Fitting a minibinder to a Xanthomonadaceae tail assembly chaperone

The starting design was a helical minibinder of 93 residues, which lay against its target, a tail assembly chaperone from Xanthomonadaceae, mainly through its fourth helix and the loop leading into it. The structures and all effects on binding came from a prediction model, so they are informed guesses rather than measurements.

Target sequence: MARIKLLKTRTVVRPCELTQFDEDGKAHQFKVRIRFVVISREQWEAMTNSDDDRLLYDVVVDRIEDEIEGDDGSVLTPEDAKAAIRGDLSLTAQVVDHFMELNFGAAAKNARRSRAR

Starting design: MSREEELIELARRAVREAIEADPELGVEPDEELAEEKAREFAEEAGINIDEKELENLASLFVTLYLAEVRGEPPEALMTPRSMYIYFRSLMNQ

The predicted pose of the binder on its target:
């Protein structure tokens, strides 16, 4: 009998295309590699039983793997890059969507289409 | 309609009713009040709900309510508790 070894806790890097809108409403797209935490069903259930009220973004985003420039043109530390994306609610929502697609694939995409109807 | 889809729709209806009933719109709902309201809506819908499901439903209600009143994307406001019903729904597809 072949045995499948399940990884206990790990992260996965996913290239994510994100969109920002400038003051004229024009879309500007960029790609960023984001390291996501892989969370088991048991870990989800444990989090729902705790007093931990963290945003899902804070739970599932481990690290921004590409360099991001701050307002002064300097390269942000990984922690500051994560915080900068978090400060933009549209970017935060898009990152969470990428996490959902990573974990649920076609089902997550179909659920978004159903909501748009 | 699956059970998870029923719970999600219940939360959406509860948000619509809360917004219609509150002309000044609360900024941050009380979690205990949200659980009480979730229980009332589940009873009216004939849904037999346990305490863990109720807590998750109340959290989803709060997330969707804040998203609606603030005009913000709900995914940016999700917590593990508020997202859990969605995760179960997606796993059953």
């Amino acid at each position: 009998m072949a045995r499948i070894k399940l990884l206990k806790t790990r992260t996965v890097v996913r290239p994510c295309e994100l969109t920002q809108f400038d003051e004229d409403g024009k879309a500007h797209q960029f790609k960023v590699r984001i390291r996501f935490v892989v969370i088991s069903r048991e870990q989800w259930e444990a989090m729902t039983n705790s007093d931990d009220d963290r945003l899902l973004y804070d739970v599932v985003v481990d690290r921004i793997e590409d360099e991001i420039e701050g307002d002064d043109g300097s390269v942000l530390t990984p922690e500051d890059a994560k915080a900068a994306i978090r400060g933009d609610l549209s970017l935060t929502a898009q990152v969470v969507d990428h996490f959902m697609e990573l974990n649920f694939g076609a089902a997550a995409k179909n659920a978004r289409r159903s909501r748009a109807r | 309609m699956s059970r998870e889809e029923e719970l999600i729709e219940l939360a959406r209806r509860a948000v619509r009713e809360a917004i219609e009933a509150d002309p000044e719109l609360g900024v941050e709902p009380d979690e205990e009040l949200a659980e009480e309201k979730a229980r009332e809506f589940a009873e009216e819908a004939g849904i037999n709900i346990d305490e863990k499901e109720l807590e998750n439903l109340a959290s989803l209600f709060v997330t969707l309510y804040l998203a609606e009143v603030r005009g913000e994307p709900p995914e940016a406001l999700m917590t593990p508790r508020s997202m859990y019903i969605y995760f179960r729904s997606l796993m059953n597809q």

In the binder's loop, Glu72, Pro73, Glu75 and Ala76 covered the target helix bearing Leu89, Ala93 and Val96, while Met78 made a backbone hydrogen bond with target Leu56. From the fourth helix, Pro80, Met83, Phe87 and Leu90 met a hydrophobic surface that included target Trp44, Met47, Met100 and Phe104. Each mutant was built on the best design so far and compared with it.

We began with T79M and P80M, which were predicted to destabilize the complex severely. No reliable pose emerged. Binder Thr79 had only grazed the target, but Pro80 had rested against target Trp44, Met47 and Val59, where its compact, rigid ring may be hard to replace.

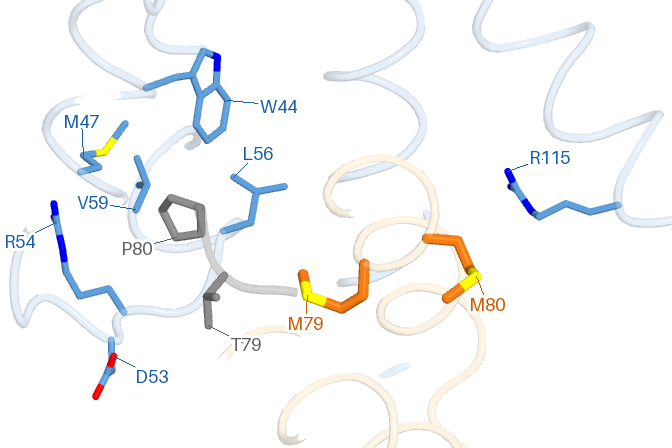
P80M and T79M laid onto the earlier design's pose near target Trp44, Met47 and Val59, with old side chains gray, new ones orange and target residues blue. Throughout, dashed lines are the polar contacts of just the one model drawn; only those that persist from model to model count as bonds in the text.

The mutant combining K52E, A76L and T79K ranked far lower, and the model could not place it with confidence. Binder Lys52 had hydrogen-bonded to target Thr48, and Ala76 had sat against target Leu89, Thr92 and Ala93. Leucine may have been too bulky there, although either change of charge could also have mattered.

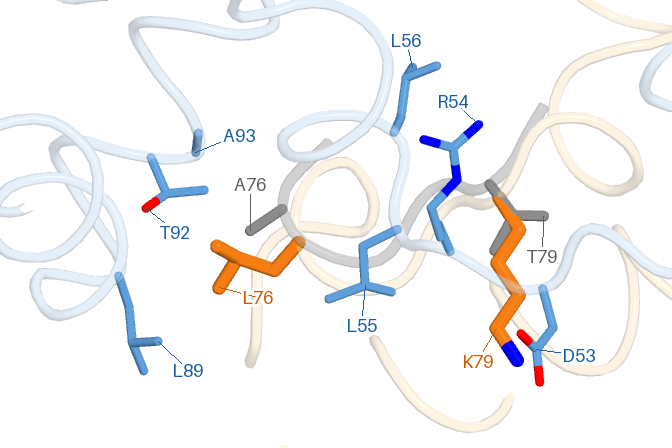
A76L and T79K, with target Asp53, Arg54, Leu89, Thr92 and Ala93.

With A76Q, P80S and M91L, predicted affinity was much lower and the pose was again uncertain. Two small, nonpolar contact residues had become polar, and Met91, which had leaned on target Arg41, had changed shape. Their effects could not be separated.

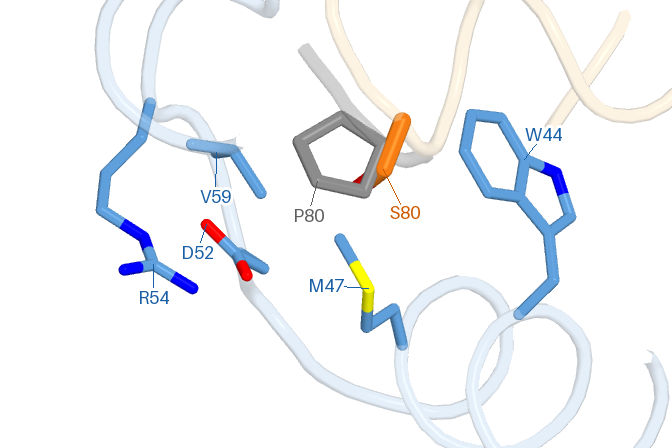
P80S, with target Trp44, Met47 and Val59.

K52I with F87Y was expected to be a weaker binder. Isoleucine lost the hydrogen bond to target Thr48. Tyr87 kept target Trp44 and Phe104 but traded Met100 for Arg41, perhaps because its hydroxyl drew the ring toward more polar surroundings.

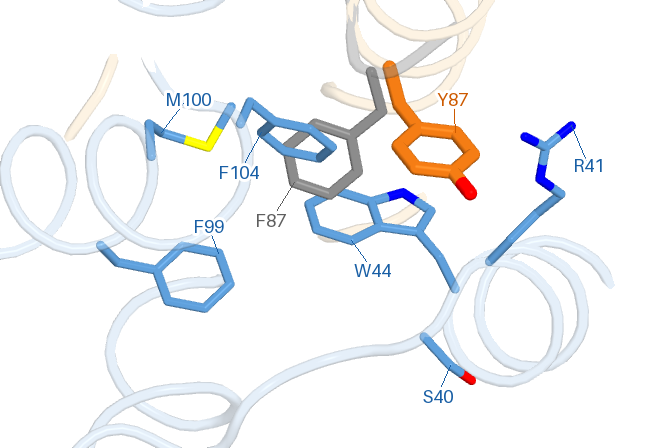
F87Y, with target Arg41, Trp44, Met100 and Phe104.

Together, I49V, K52R and Y84D were predicted to stabilize the complex, and this became the best design so far. Binder Tyr84 had lain across target Trp44, Glu45 and Thr48; the smaller aspartate stayed on Thr48 and hydrogen-bonded to Trp44, whose ring nitrogen is a natural donor. Arg52 settled against target Asn49, and position 49 of the binder stayed off the interface. Elsewhere, binder Arg12 and Tyr86 picked up target Arg115. The gain belonged to the three mutations as a set.

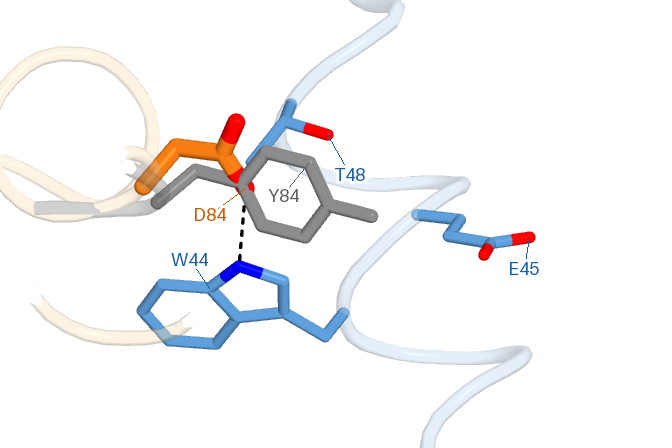
Y84D, with target Trp44, Glu45 and Thr48.

On that new background, M78I, R81I and Q93W ranked far lower. There was no dependable pose to inspect. Binder Gln93 had made no steady contact, but Arg81 had touched target Thr48, and Met78 had held target Leu56 by both backbone and side chain.

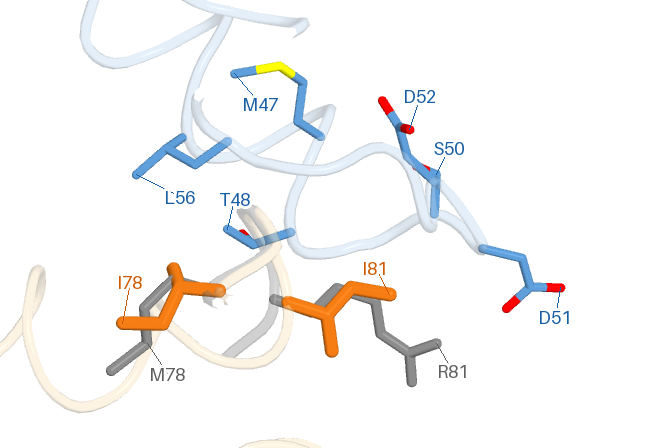
R81I and M78I, with target Thr48, Ser50 and Leu56.

Predicted affinity was lower for E75T, D84G and L90I. Thr75 replaced a salt bridge to target Arg115 with hydrogen bonds to that residue and Asp97. Glycine, however, gave up the bond to target Trp44, and Ile90 no longer reached target Ala108. Binder Pro80 and Met83 also left Trp44, so thinner packing may have outweighed the new polar contacts.

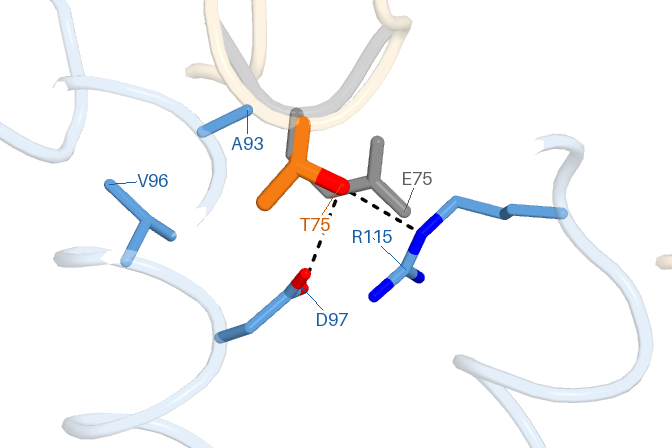
E75T, with target Ala93, Val96, Asp97 and Arg115.

The mutant carrying L77N, D84L and L90Q was expected to be a much weaker binder. Position 77 still only brushed target Leu55, and Leu84 could not hydrogen-bond to target Trp44. Gln90 lost the leucine's hold on target Phe104, Ala107 and Ala108, as might be expected of an amide facing a nonpolar patch.

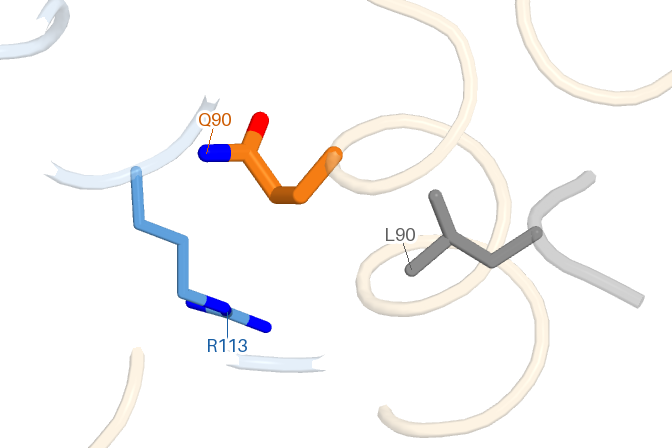
L90Q near target Arg113, with the old binder laid onto the new pose.

N56Y with M78I was predicted to destabilize the complex greatly, leaving no convincing pose. Binder Asn56 had scarcely met target Thr48. This was a second such result involving Ile78, whose branch close to the backbone might hinder the pairing with target Leu56, though it was never tested alone.

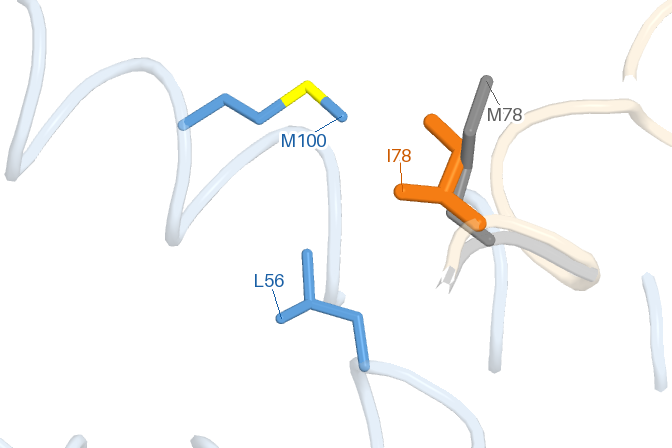
M78I, with target Leu56 and Met100.

L77A with M83F also ranked far lower. Ala77 remained at the margin, while Phe83 added target Met100 and Phe104 to the methionine's contacts with Trp44 and Leu56. But the pose shifted, and binder Pro73 and Glu75 lost their links to target Leu89 and Arg115, respectively. The rigid ring may have made room by displacing the binder.

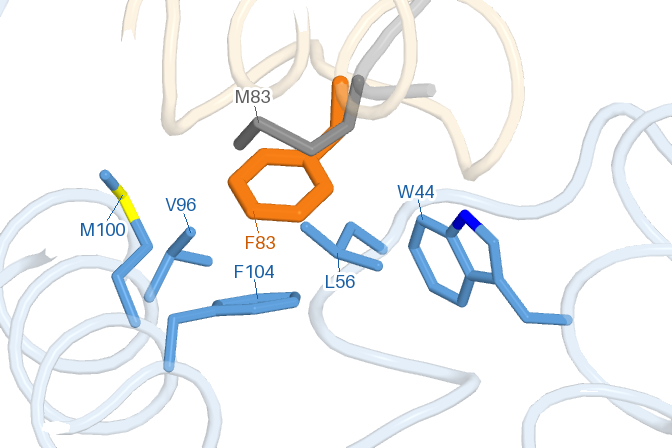
M83F, with target Trp44, Leu56, Met100 and Phe104.

For E75D with A76L, predicted affinity was far lower, and the binder found no settled position. Aspartate shortened a side chain that had reached target Arg115 while already lying near the like-charged Asp97. Leucine again put bulk where alanine had fitted closely.

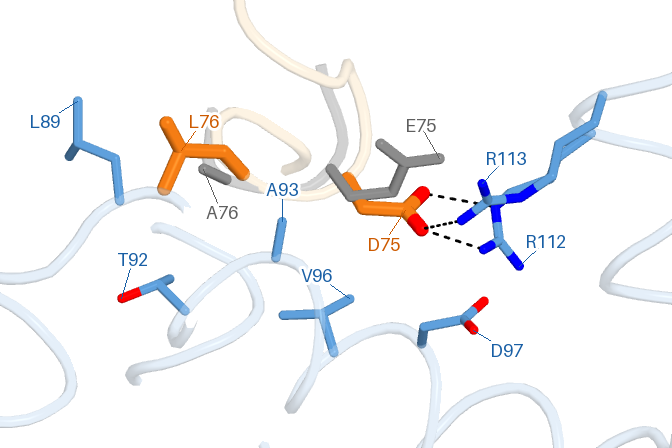
E75D and A76L, with target Leu89, Ala93, Val96 and Asp97.

E6Q, N56D and E72V gave a mutant expected to be a weaker binder. Position 6 stayed out of contact, Asp56 lost a faint touch on target Thr48, and Val72 kept target Leu89. Binder Arg12, Pro73 and Arg81 lost contacts too, for reasons the local changes did not reveal.

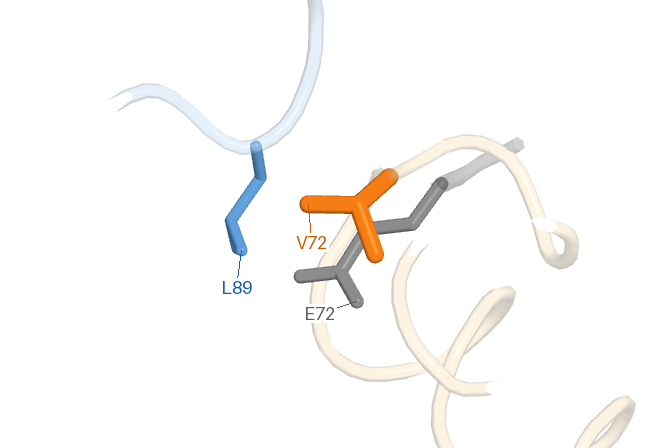
E72V, with target Leu89.

The combination of F41A, E72T and F87L was predicted to destabilize the complex markedly. Thr72 still met target Leu89, but Leu87 no longer reached target Trp44. Binder Phe41 had no steady target contact, so removing its ring may have acted through the binder's own fold.

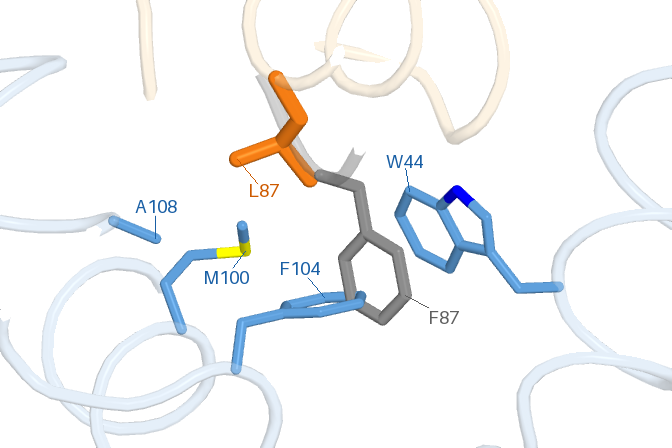
F87L, with target Trp44, Met100 and Phe104.

The mutant with R12E, D84E and Y86F ranked lower. Glu12 left target Arg115 despite their opposite charges, and Phe86 barely reached it. Glu84 kept target Thr48 but missed the hydrogen bond to Trp44, suggesting that length mattered as well as charge.

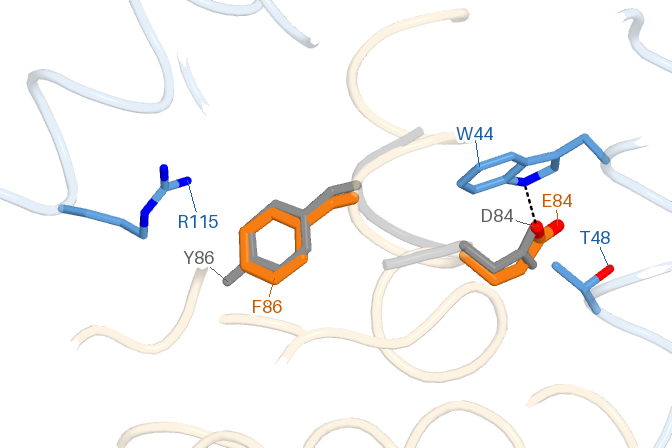
D84E and Y86F, with target Trp44, Thr48 and Arg115.

With L25P and L77F, predicted affinity was higher, and both were carried forward. Position 25 stayed away from the target. Leu77 had only skimmed target Leu55, whereas phenylalanine packed against target Leu89, a plausible hydrophobic gain. Salt bridges appeared from binder Glu75 to target Arg112 and from binder Arg81 to target Asp53, although some packing by Pro73, Ala76 and Met83 was lost.

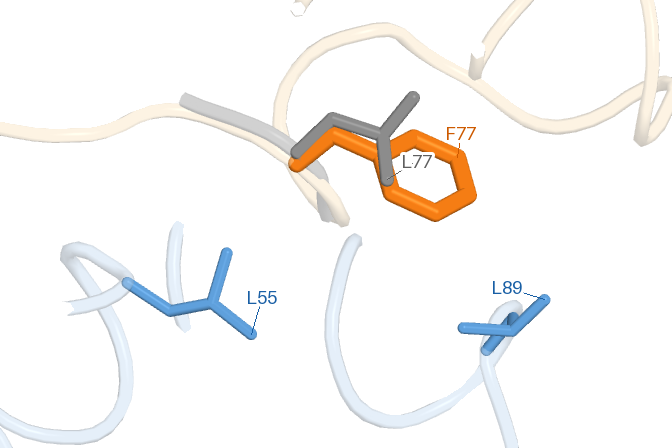
L77F, with target Leu55 and Leu89.

Adding A76L, R81K and D84L made for a much weaker expected binder, with no trustworthy pose. Lysine preserved the charge but perhaps not the geometry of the bridge to target Asp53, and Leu84 replaced a polar contact with target Thr48. Every mutant that enlarged Ala76 had lost its pose, always alongside other mutations.

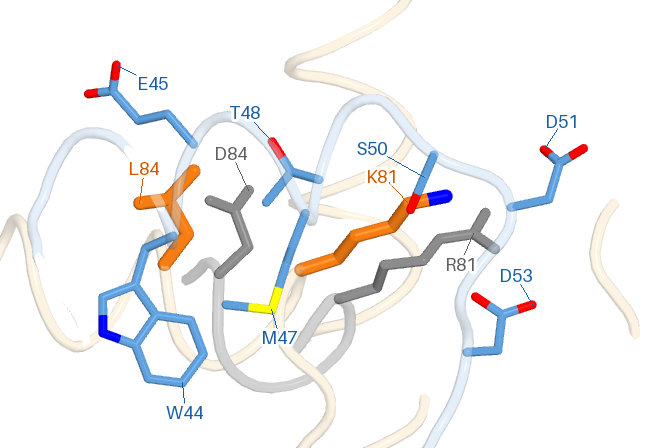
R81K and D84L, with target Trp44, Thr48 and Asp53.

I47V, E72V and S89A were predicted to stabilize the complex, and this mutant took over as the best design so far. Val72 kept target Leu89 and let go of Ser90; binder positions 47 and 89 made no steady contact. Binder Arg12 gained hydrogen bonds to target Ser114 and the backbone of Arg112, on which binder Tyr86 now rested. Since E72V had earlier appeared in a lower-ranked mutant, the benefit may have depended on the background or on changes within the binder.

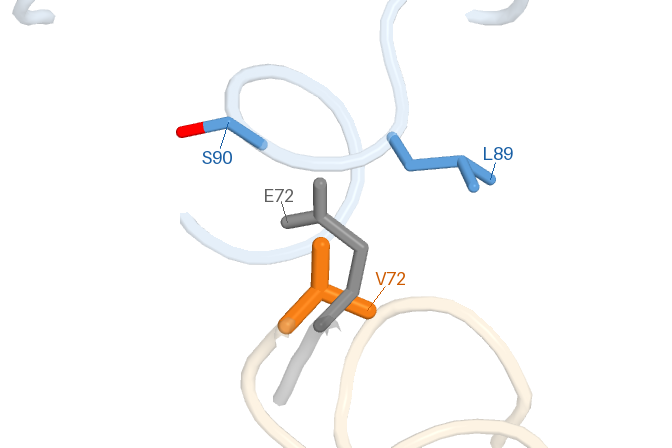
E72V, with target Leu89 and Ser90.

E24G with M78L ranked lower. Leu78 preserved both the backbone bond and the packing with target Leu56, and position 24 remained remote. Yet binder Arg12 lost its new hydrogen bonds and Ala76 left target Leu89. Either a looser loop at the glycine or the altered shape at 78 could have been responsible.

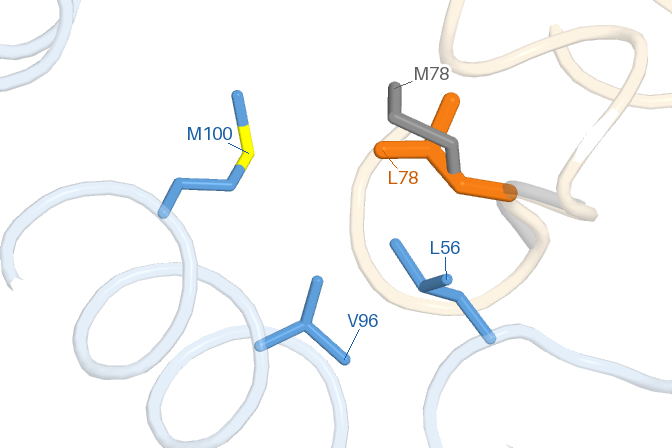
M78L, with target Leu56, Val96 and Met100.

The best design overall therefore carried L25P, I47V, I49V, K52R, E72V, L77F, Y84D and S89A. It ranked far higher than the start, with a confidently predicted interface.

Final design: MSREEELIELARRAVREAIEADPEPGVEPDEELAEEKAREFAEEAGVNVDERELENLASLFVTLYLAEVRGVPPEAFMTPRSMDIYFRALMNQ

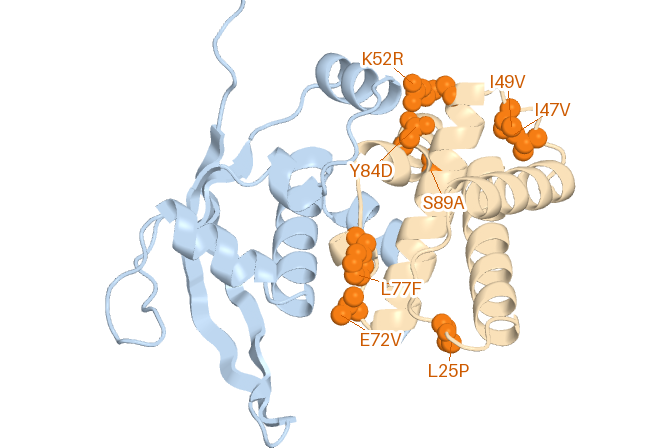
The final complex, with the target pale blue, the binder pale orange and side chains that differ from the start as orange spheres.

The predictions favored a closely fitted hydrophobic center: compact Pro80 on target Met47, Leu56 and Val59, flexible Met83 and aromatic Phe87 on Trp44 and Phe104, and Leu90 on Phe104 and Ala108. In the binder's loop they favored small Ala76 and aromatic Phe77 at target Leu89, with Met78 paired to the backbone of Leu56.

Around that center, they favored short Asp84 beside target Thr48, Glu75 reaching target Arg112 and Arg113, Arg52 and Arg81 meeting target Asp51 and Asp53, and Arg12 and Tyr86 near target Arg112. Because mutations came in groups, each preference remained an inference. The changes to avoid appeared to be bulk at binder position 76, a ring at 83, polarity at 90, and replacement of Met78, Pro80 or Phe87.